# Refining a Nanobody Against UPF0235 Protein G01um101477_6

The target is UPF0235 protein G01um101477_6, a bacterial protein; the chain shown may be one domain of it.

Target sequence: MILKVKAHPKSKKRMLKKISDTAVEVWVHEEPIEGRANKAIIELLSEELEIPKSLISIKSGSASKQKSFEIQGKPKMPRDLFG

The binder is a nanobody, numbered sequentially along the chain shown rather than by an antibody scheme.

Starting binder sequence: EVQLVESGGGLVQPGGSLRLSCAASGVTDSSGRMGWFRQAPGKGREFVATHRNFLGIERTNYADSVKGRFTISRDNAGNSVYLQMNSLRAEDTAVYYCLFRPILGDLDEDRYDYWGQGTQVTVSS

The predicted pose of the binder on its target:
């Protein structure tokens, strides 16, 4: 699937807000330098969607606050998250 | 304010079935994780099952002890969760607690797990 992301780098908060079923707004602490913010967004999405980071990649908007990420396939998590 | 109300507990014979329900009110994040934990007398709270559907990505997990016997499901609005319990055994006797865990908001601050008051399930001859 393609997820649209409105990014807020250099934020005091690390935060996720749902805009729609295919769009979110994301706040990360990292600066938008050398892909650091993009990497932090992937980590946040991996945590909150419970999917491996390797299945999340930036598709467009690498240097923009309006970004698109591809989330591959139908990922499965092998572990219980309440442990 | 999130409030969780469990129902459907009761007394049932071994091999029987029960269906638990949990209704959440005051939820602003219908994408949050809902599920069930249980606590038998003198034991700690044990994971049973959870469900989440966020951005069309669905996740369900079961404790090994209930796989194949219990099925978690959730209504389309995401505010109610159900636990179908089949082939019940004496060791399933416990208070069953509903859980809600928000996914949205400030991820660095403590996000509260919300718990219901519990519903008793007793499996006995």
């Amino acid at each position: 699937m393609i997820l649209k992301v409105k990014a807020h780098p250099k934020s005091k908060k690390r935060m996720l807000k749902k805009i729609s079923d295919t769009a979110v707004e994301v706040w990360v602490h990292e600066e938008p330098i050398e892909g650091r913010a993009n990497k932090a967004i992937i980590e946040l999405l991996s945590e909150e969607l419970e999917i491996p980071k390797s299945l999340i990649s930036i598709k467009s908007g690498s240097a923009s606050k309006q970004k698109s990420f591809e989330i591959q396939g139908k990922p499965k998590m092998p572990r219980d998250l309440f442990g | 304010e999130v409030q969780l109300v469990e129902s459907g507990g009761g007394l049932v014979q071994p091999g029987g079935s029960l269906r638990l329900s949990c209704a959440a009110s005051g939820v602003t994040d219908s994408s949050g994780r809902m599920g069930w934990f249980r606590q038998a007398p003198g034991k700690g709270r044990e994971f049973v099952a959870t469900h989440r559907n966020f951005l069309g990505i669905e996740r369900t997990n079961y404790a090994d002890s209930v796989k194949g016997r219990f099925t978690i499901s959730r209504d389309n609005a995401g505010n109610s969760v159900y636990l179908q319990m089949n082939s019940l055994r004496a060791e399933d006797t416990a208070v069953y607690y509903c859980l809600f865990r928000p996914i949205l908001g400030d991820l660095d601050e403590d996000r509260y797990d919300y718990w219901g008051q519990g519903t008793q399930v007793t499996v006995s001859s």

The binding site on the target mixed greasy and charged surface. One hydrophobic area included M1, L3, V24, L49 and I71; another was formed by M77, P78, L81 and F82 near the end of the chain. Acidic residues E47, E48, E50 and D80 lay among them, while K12, K13, R14 and K18 supplied positive charge.

In the starting model, the binder's CDR2 covered the first greasy area, with L55 and I57 at its center. Its CDR3 ran along target residues K13 to L16 and reached E48, and binder residues R33, F37 and F47 met target F82.

Every structure here, and every verdict of stronger or weaker, came from computer prediction; nothing was measured in a laboratory. Each variant was built from the best design so far and compared with it.

## 1. L55N + I57L + I103R

Together, L55N, I57L and I103R appeared detrimental to predicted binding. In the best design so far, binder L55 packed against target L3, K18, D21, V24 and L49, I57 against M1, L49, I51 and I71, and I103 against E48. The variant's placement was too uncertain to describe new contacts. One plausible reason for the decline is that asparagine put a polar group where leucine had met greasy L3 and V24, but three mutations came together and none can be blamed alone. The starting design was kept.

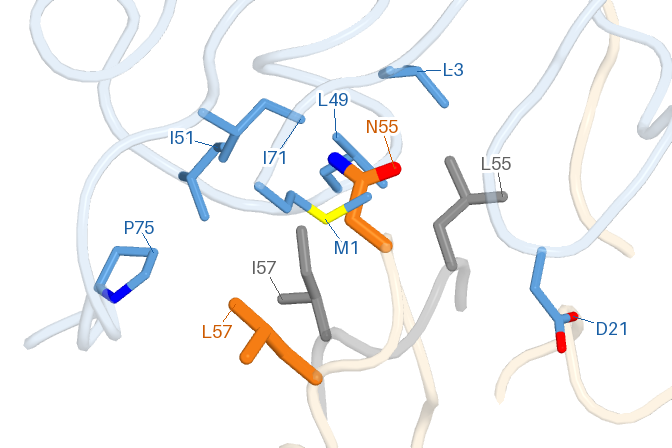
Close-up of L55N and I57L near target residues M1, L3, L49, I51 and I71, with the variant laid onto the earlier design's pose; old side chains are gray, new ones orange and target residues blue. The close-ups each come from a single predicted structure, whose polar contacts are dashed; the discussion ignores those that don't recur across predictions.

## 2. R101F

The R101F change hurt predicted binding. Binder R101, in CDR3, had rested against target F82. Phenylalanine might seem a natural partner for another aromatic residue, yet the model gave it no dependable position. The mutation also removed a positive charge from a region containing acidic D80, which may have mattered. The starting design remained the best so far.

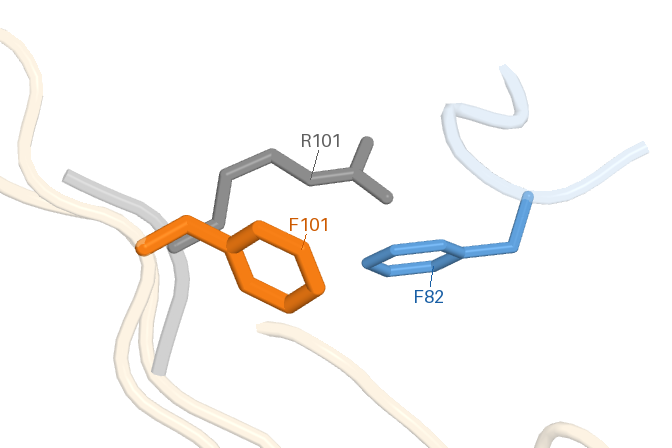
Close-up of R101F beside target residue F82.

## 3. L55H

L55H was likely, relative to the best design so far, detrimental to binding the target, according to the prediction. This variant tested binder position 55 alone. The original leucine sat among target L3, K18, D21, V24 and L49; no reliable contacts could be read for the histidine. Histidine is more polar than leucine, so it was probably a poorer match for the hydrophobic part of that setting. L55 was retained.

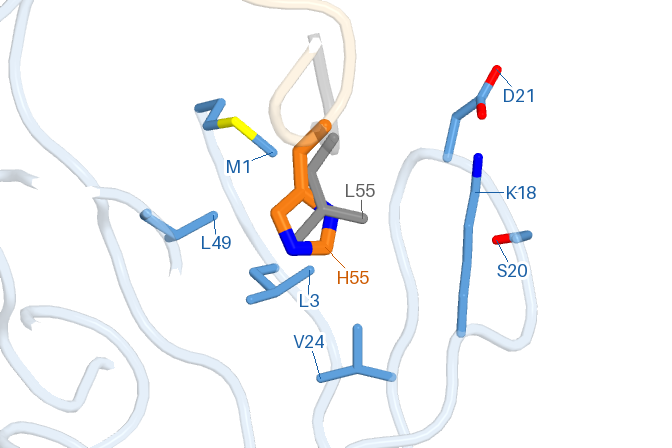
Close-up of L55H near target residues L3, K18, D21, V24 and L49, with the variant laid onto the earlier design's pose.

## 4. F54M + D106S + L107P

The F54M + D106S + L107P variant, set against the best design so far, was a weaker predicted binder of the target. Binder F54 had packed on target L16, K18 and L49, and D106 on K13. L107 had done more, pairing backbone to backbone with target R14 while its side chain met R14, M15, L44 and E48. Proline lacks the backbone hydrogen that other residues can offer, so L107P may have disturbed that pairing. The new arrangement was not modeled confidently, however, and the three effects cannot be separated. None of the mutations was carried forward.

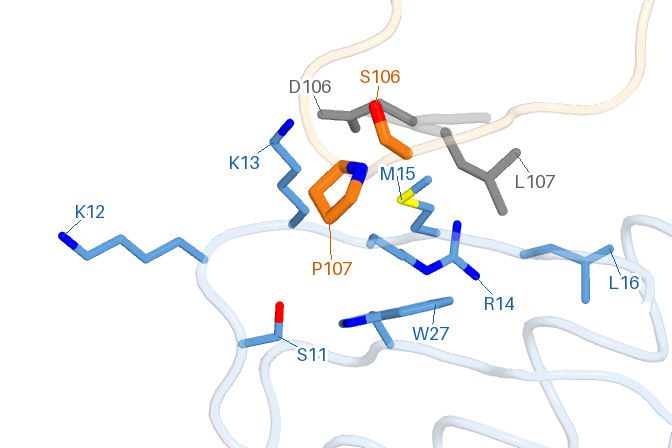
Close-up of D106S and L107P near target residues K13, R14, M15 and L16, with the variant laid onto the earlier design's pose.

## 5. T50A + L104I + D108E

Introduce T50A, L104I and D108E together, and what the model gave was no clear shift in binding. Binder A50 packed on target L81 as well as F82, which T50 had already touched. I104 gave up L104's packing on K18 but packed on E48, and its backbone hydrogen-bonded to L16 and E48. Meanwhile, E108 lost D108's hydrogen bond to H29 and its packing on R14, and binder R52 lost contacts with L49. These gains and losses may have offset one another. Without a clear advantage, the variant was set aside and the starting design stayed in place.

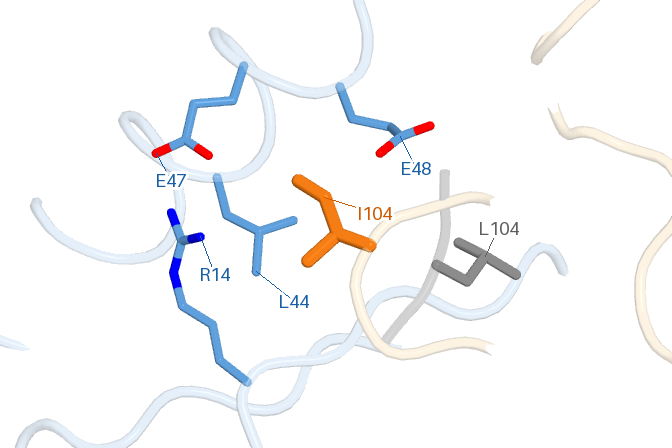
Close-up of L104I near target residues R14, L44, E47 and E48, with the old binder laid onto the new pose.

## 6. T50P

If T50P was made, the binder was predicted to bind the target worse. Binder T50 had packed on target F82 from the start of CDR2. The model did not place proline's contacts with confidence. Proline is unusually rigid, which may have strained this stretch of the binder, although the contacts themselves cannot confirm it. T50 was kept.

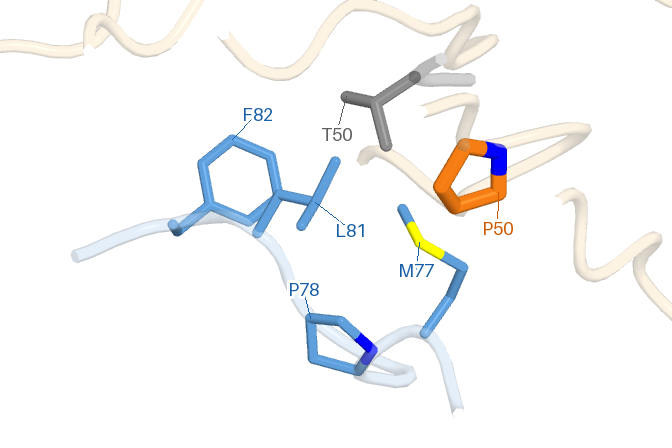
Close-up of T50P near target residues M77, P78, L81 and F82.

## 7. T50I + I57T + I103E

T50I, I57T and I103E together appeared detrimental to predicted binding. Before the change, binder T50 touched target F82, I57 packed on M1, L49, I51 and I71, and I103 lay against E48. No trustworthy set of new contacts emerged. Glutamate at 103 would have brought a negative charge toward acidic E48, a likely source of repulsion, but the other two mutations could also have contributed. The best design so far was unchanged.

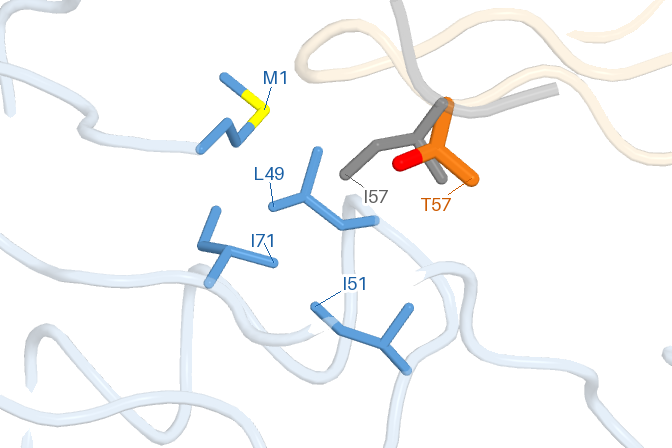
Close-up of I57T near target residues M1, L49, I51 and I71, with the variant laid onto the earlier design's pose.

## 8. R33G

The R33G change hurt predicted binding. Binder R33, in CDR1, had formed a salt bridge with target E50 and packed on F82. Glycine has no side chain to do either job, which probably explains the decline, even though the variant's own pose was uncertain. R33 was retained.

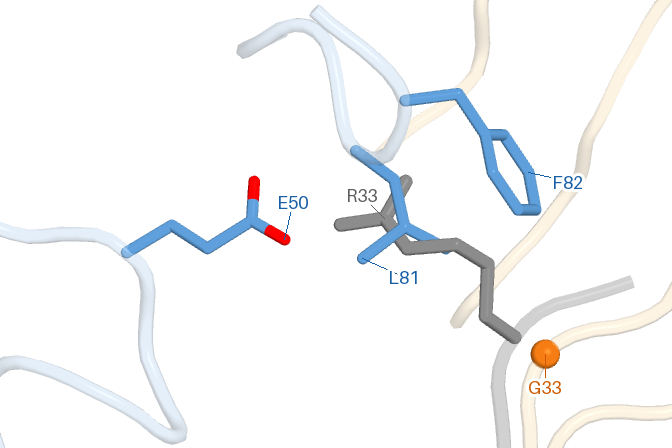
Close-up of R33G near target residues E50, L81 and F82.

## 9. R52Y

R52Y was likely, relative to the best design so far, beneficial for binding the target, according to the prediction. Binder R52 had made a salt bridge with target E50 and hydrogen bonds to the backbone of E48 and L49. Y52 gave up the salt bridge and the bond to L49, but kept the one to E48 and still packed on L49 and E50. Elsewhere, binder R101 gained a salt bridge with target D80. Tyrosine's combination of an aromatic ring and a polar group may have suited this mixed surface. R52Y was carried forward.

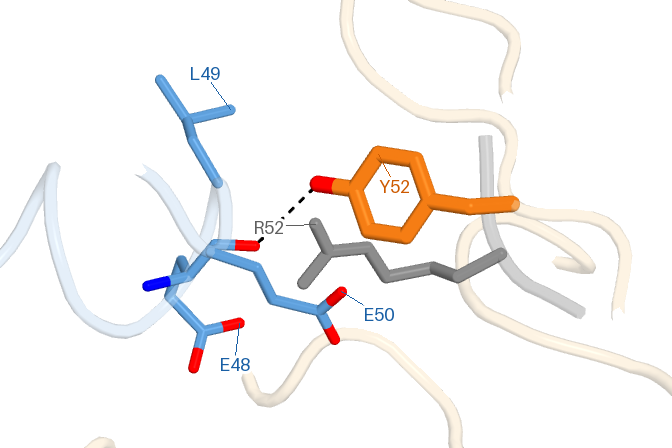
Close-up of R52Y near target residues E48, L49 and E50.

## 10. R33W

The R33W variant, set against the best design so far, now carrying R52Y, was a weaker predicted binder of the target. Binder W33 packed broadly on target K76, M77, P78 and L81, where R33 had touched only M77. It lost the salt bridge with E50, however, and L104 lost its backbone hydrogen bond to E48. The missing charge pair may have outweighed the added packing. The design with R33 and Y52 was kept.

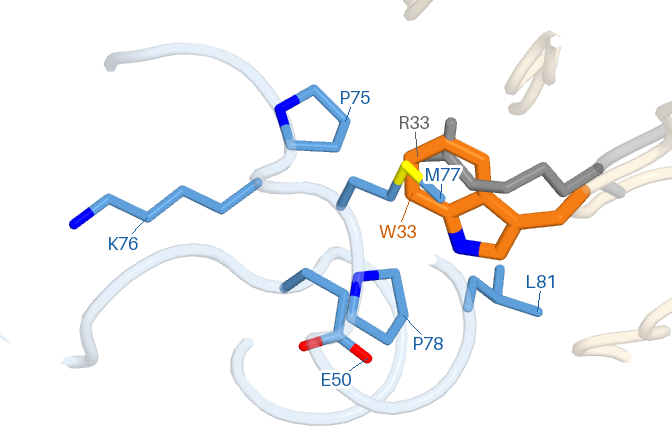
Close-up of R33W near target residues E50, K76, M77, P78 and L81.

## 11. R33W + L99Q + G105F

Introduce R33W, L99Q and G105F together, and what the model gave was an improvement in binding. This time binder W33 hydrogen-bonded to target E50 and packed on P75, K76, P78 and F82. F105 kept G105's backbone pairing with L16 and added side-chain packing on it, while Q99 made only slight contact with F82. Because R33W alone had been predicted weaker, its new companions seem to have mattered. The extra hydrophobic surface of F105 is one possible reason, but L99Q and G105F were not tested apart. All three mutations joined R52Y in the best design so far.

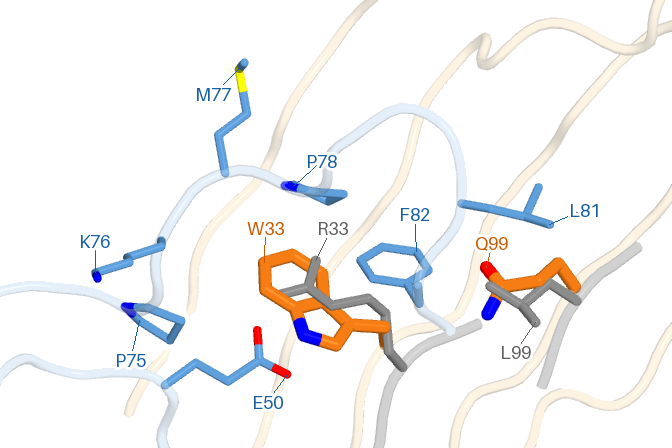
Close-up of R33W and L99Q near target residues E50, P75, K76, P78 and F82.

## 12. D113L

If D113L was made, the binder was predicted to bind the target better. Binder D113, late in CDR3, had no lasting contact with the target, whereas L113 packed on L81. Q99 also gained a hydrogen bond to the backbone of L81. W33 lost its hydrogen bond to E50, so the change had a cost. Matching a greasy leucine with a greasy target residue probably helped. D113L was carried forward.

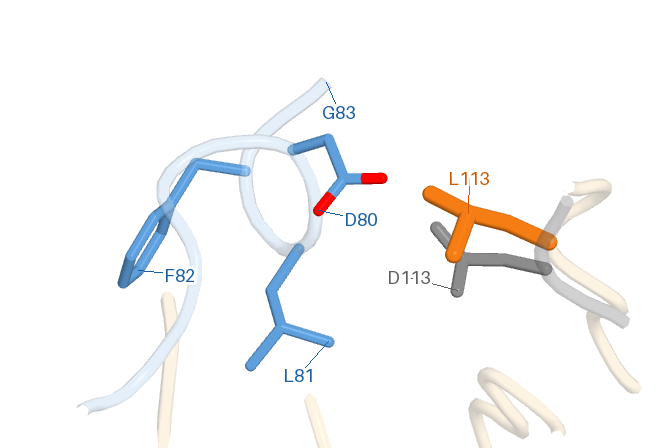
Close-up of D113L near target residues D80, L81 and F82.

## 13. F54Y + G56R + R111T

F54Y, G56R and R111T together appeared strongly detrimental to predicted binding. Binder Y54 kept F54's packing on target L16 and L49 and added K18, while R56 packed on D21 and T22. Against those gains, T111 could not maintain R111's salt bridge with E48. Losing that charge pair may have contributed to the large decline, but the variant does not isolate it. All three positions stayed as they were.

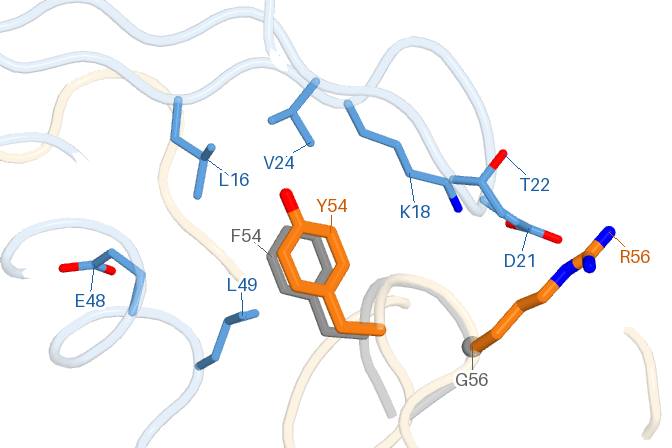
Close-up of F54Y and G56R near target residues L16, K18, D21, T22 and L49.

## 14. L104S

The L104S change hurt predicted binding. The backbone hydrogen bond from binder position 104 to target E48 survived, and I103 gained packing on E48. Nearby, however, Y52 lost its hydrogen bond to the E48 backbone and its packing on L49, and I57 also lost contact with L49. Serine is smaller and more polar than leucine, and may have supported the surrounding contacts less well. L104 was retained.

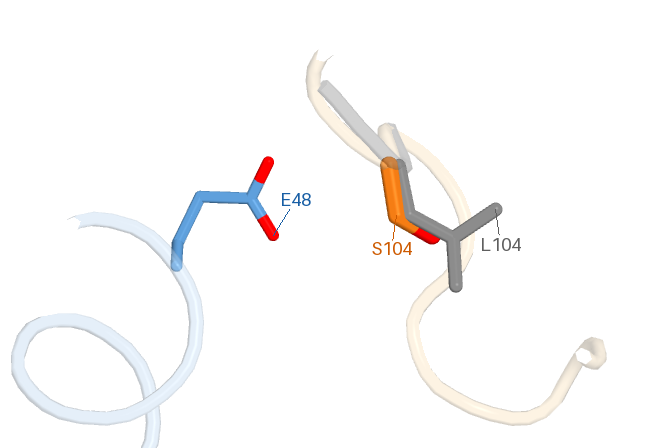
Close-up of L104S near target residue E48.

## 15. L55H

L55H was likely, relative to the best design so far, strongly detrimental to binding the target, according to the prediction. The mutation had been tried in the starting design; here it was tested with the accumulated changes. Binder L55 packed on target L3, K18, D21 and V24, but the histidine variant had no dependable pose. Its greater polarity again offers a plausible explanation. L55 stayed.

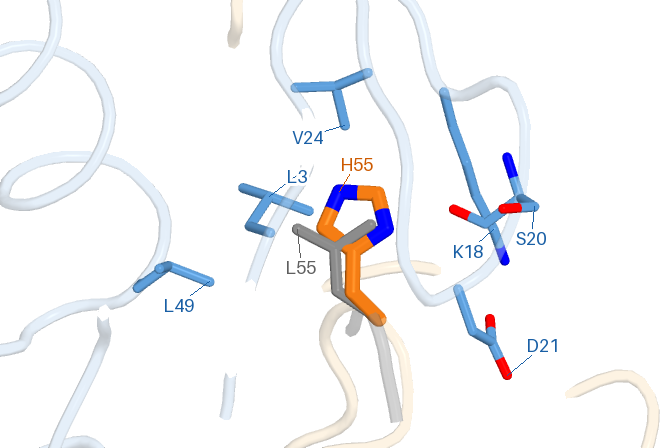
Close-up of L55H near target residues L3, K18, D21 and V24, with the variant laid onto the earlier design's pose.

## 16. I57F

The I57F variant, set against the best design so far, was a weaker predicted binder of the target. Binder F57 kept I57's packing on target M1, L49 and P75 and added I51 and I71. Yet Y52 lost packing on L49, R59 on P75 and F105 on L16. The larger ring may have gained its own contacts at its neighbors' expense. I57 was kept.

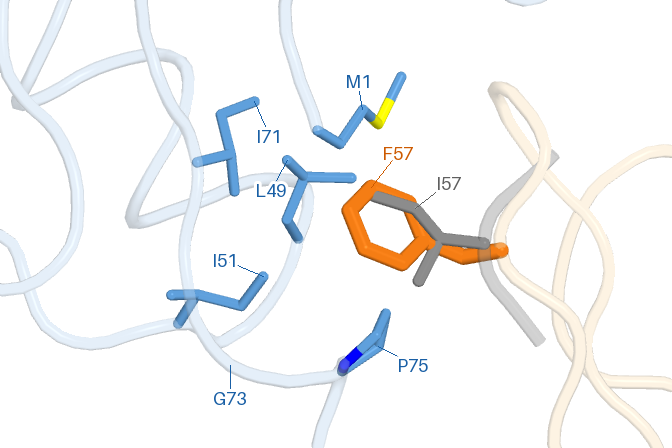
Close-up of I57F near target residues M1, L49, I51, I71 and P75.

## The Best Design

The best design overall was the one reached with D113L. It combined R33W, R52Y, L99Q, G105F and D113L, and was predicted to bind far better than the starting design. Its modeled interface was confident.

Final binder sequence: EVQLVESGGGLVQPGGSLRLSCAASGVTDSSGWMGWFRQAPGKGREFVATHYNFLGIERTNYADSVKGRFTISRDNAGNSVYLQMNSLRAEDTAVYYCQFRPILFDLDEDRYLYWGQGTQVTVSS

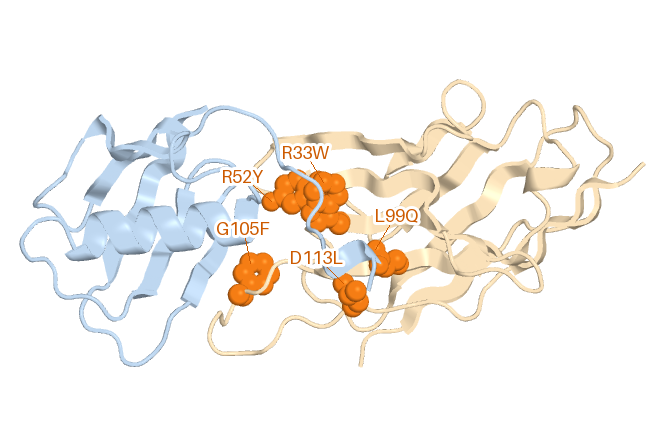
The whole final complex, with the target in pale blue, the binder in pale orange and the side chains that differ from the start shown as orange spheres.

## What This Target Wants From a Binder

The predictions favor a greasy center in CDR2. Binder position 55 should stay leucine, facing target L3 and V24: histidine was predicted to be worse in two backgrounds, and asparagine fell within a weaker combination. Position 57 favors isoleucine. Phenylalanine was predicted to be weaker on its own, while leucine and threonine appeared only in weaker combinations, so their individual effects remain unclear.

Position 52 favors tyrosine over arginine, meeting target E48 and L49 with both polar and aromatic character. At position 50, proline is best avoided; alanine was tolerated within a neutral combination, and isoleucine appeared in a weaker one.

Toward target M77, P78 and L81, tryptophan at binder position 33 looks useful only in the right company, since it was predicted to be weaker alone but was part of a stronger combination. Glycine there is best avoided. Leucine at 113 suits L81, and arginine at 101 is worth keeping near acidic E50 and D80.

Along the rest of CDR3, leucine at 104 is favored over serine, with isoleucine tolerated in a combination. Phenylalanine at 105 is promising beside L16, though its own contribution was never isolated. The backbone pairing of L107 with R14 and the salt bridge of R111 with E48 also look worth protecting, but changes there were tested only alongside others.

The broad lesson is to match greasy side chains to greasy patches, keep positive charge near the acidic residues, and judge each mutation by what its neighbors lose as well as by what it gains.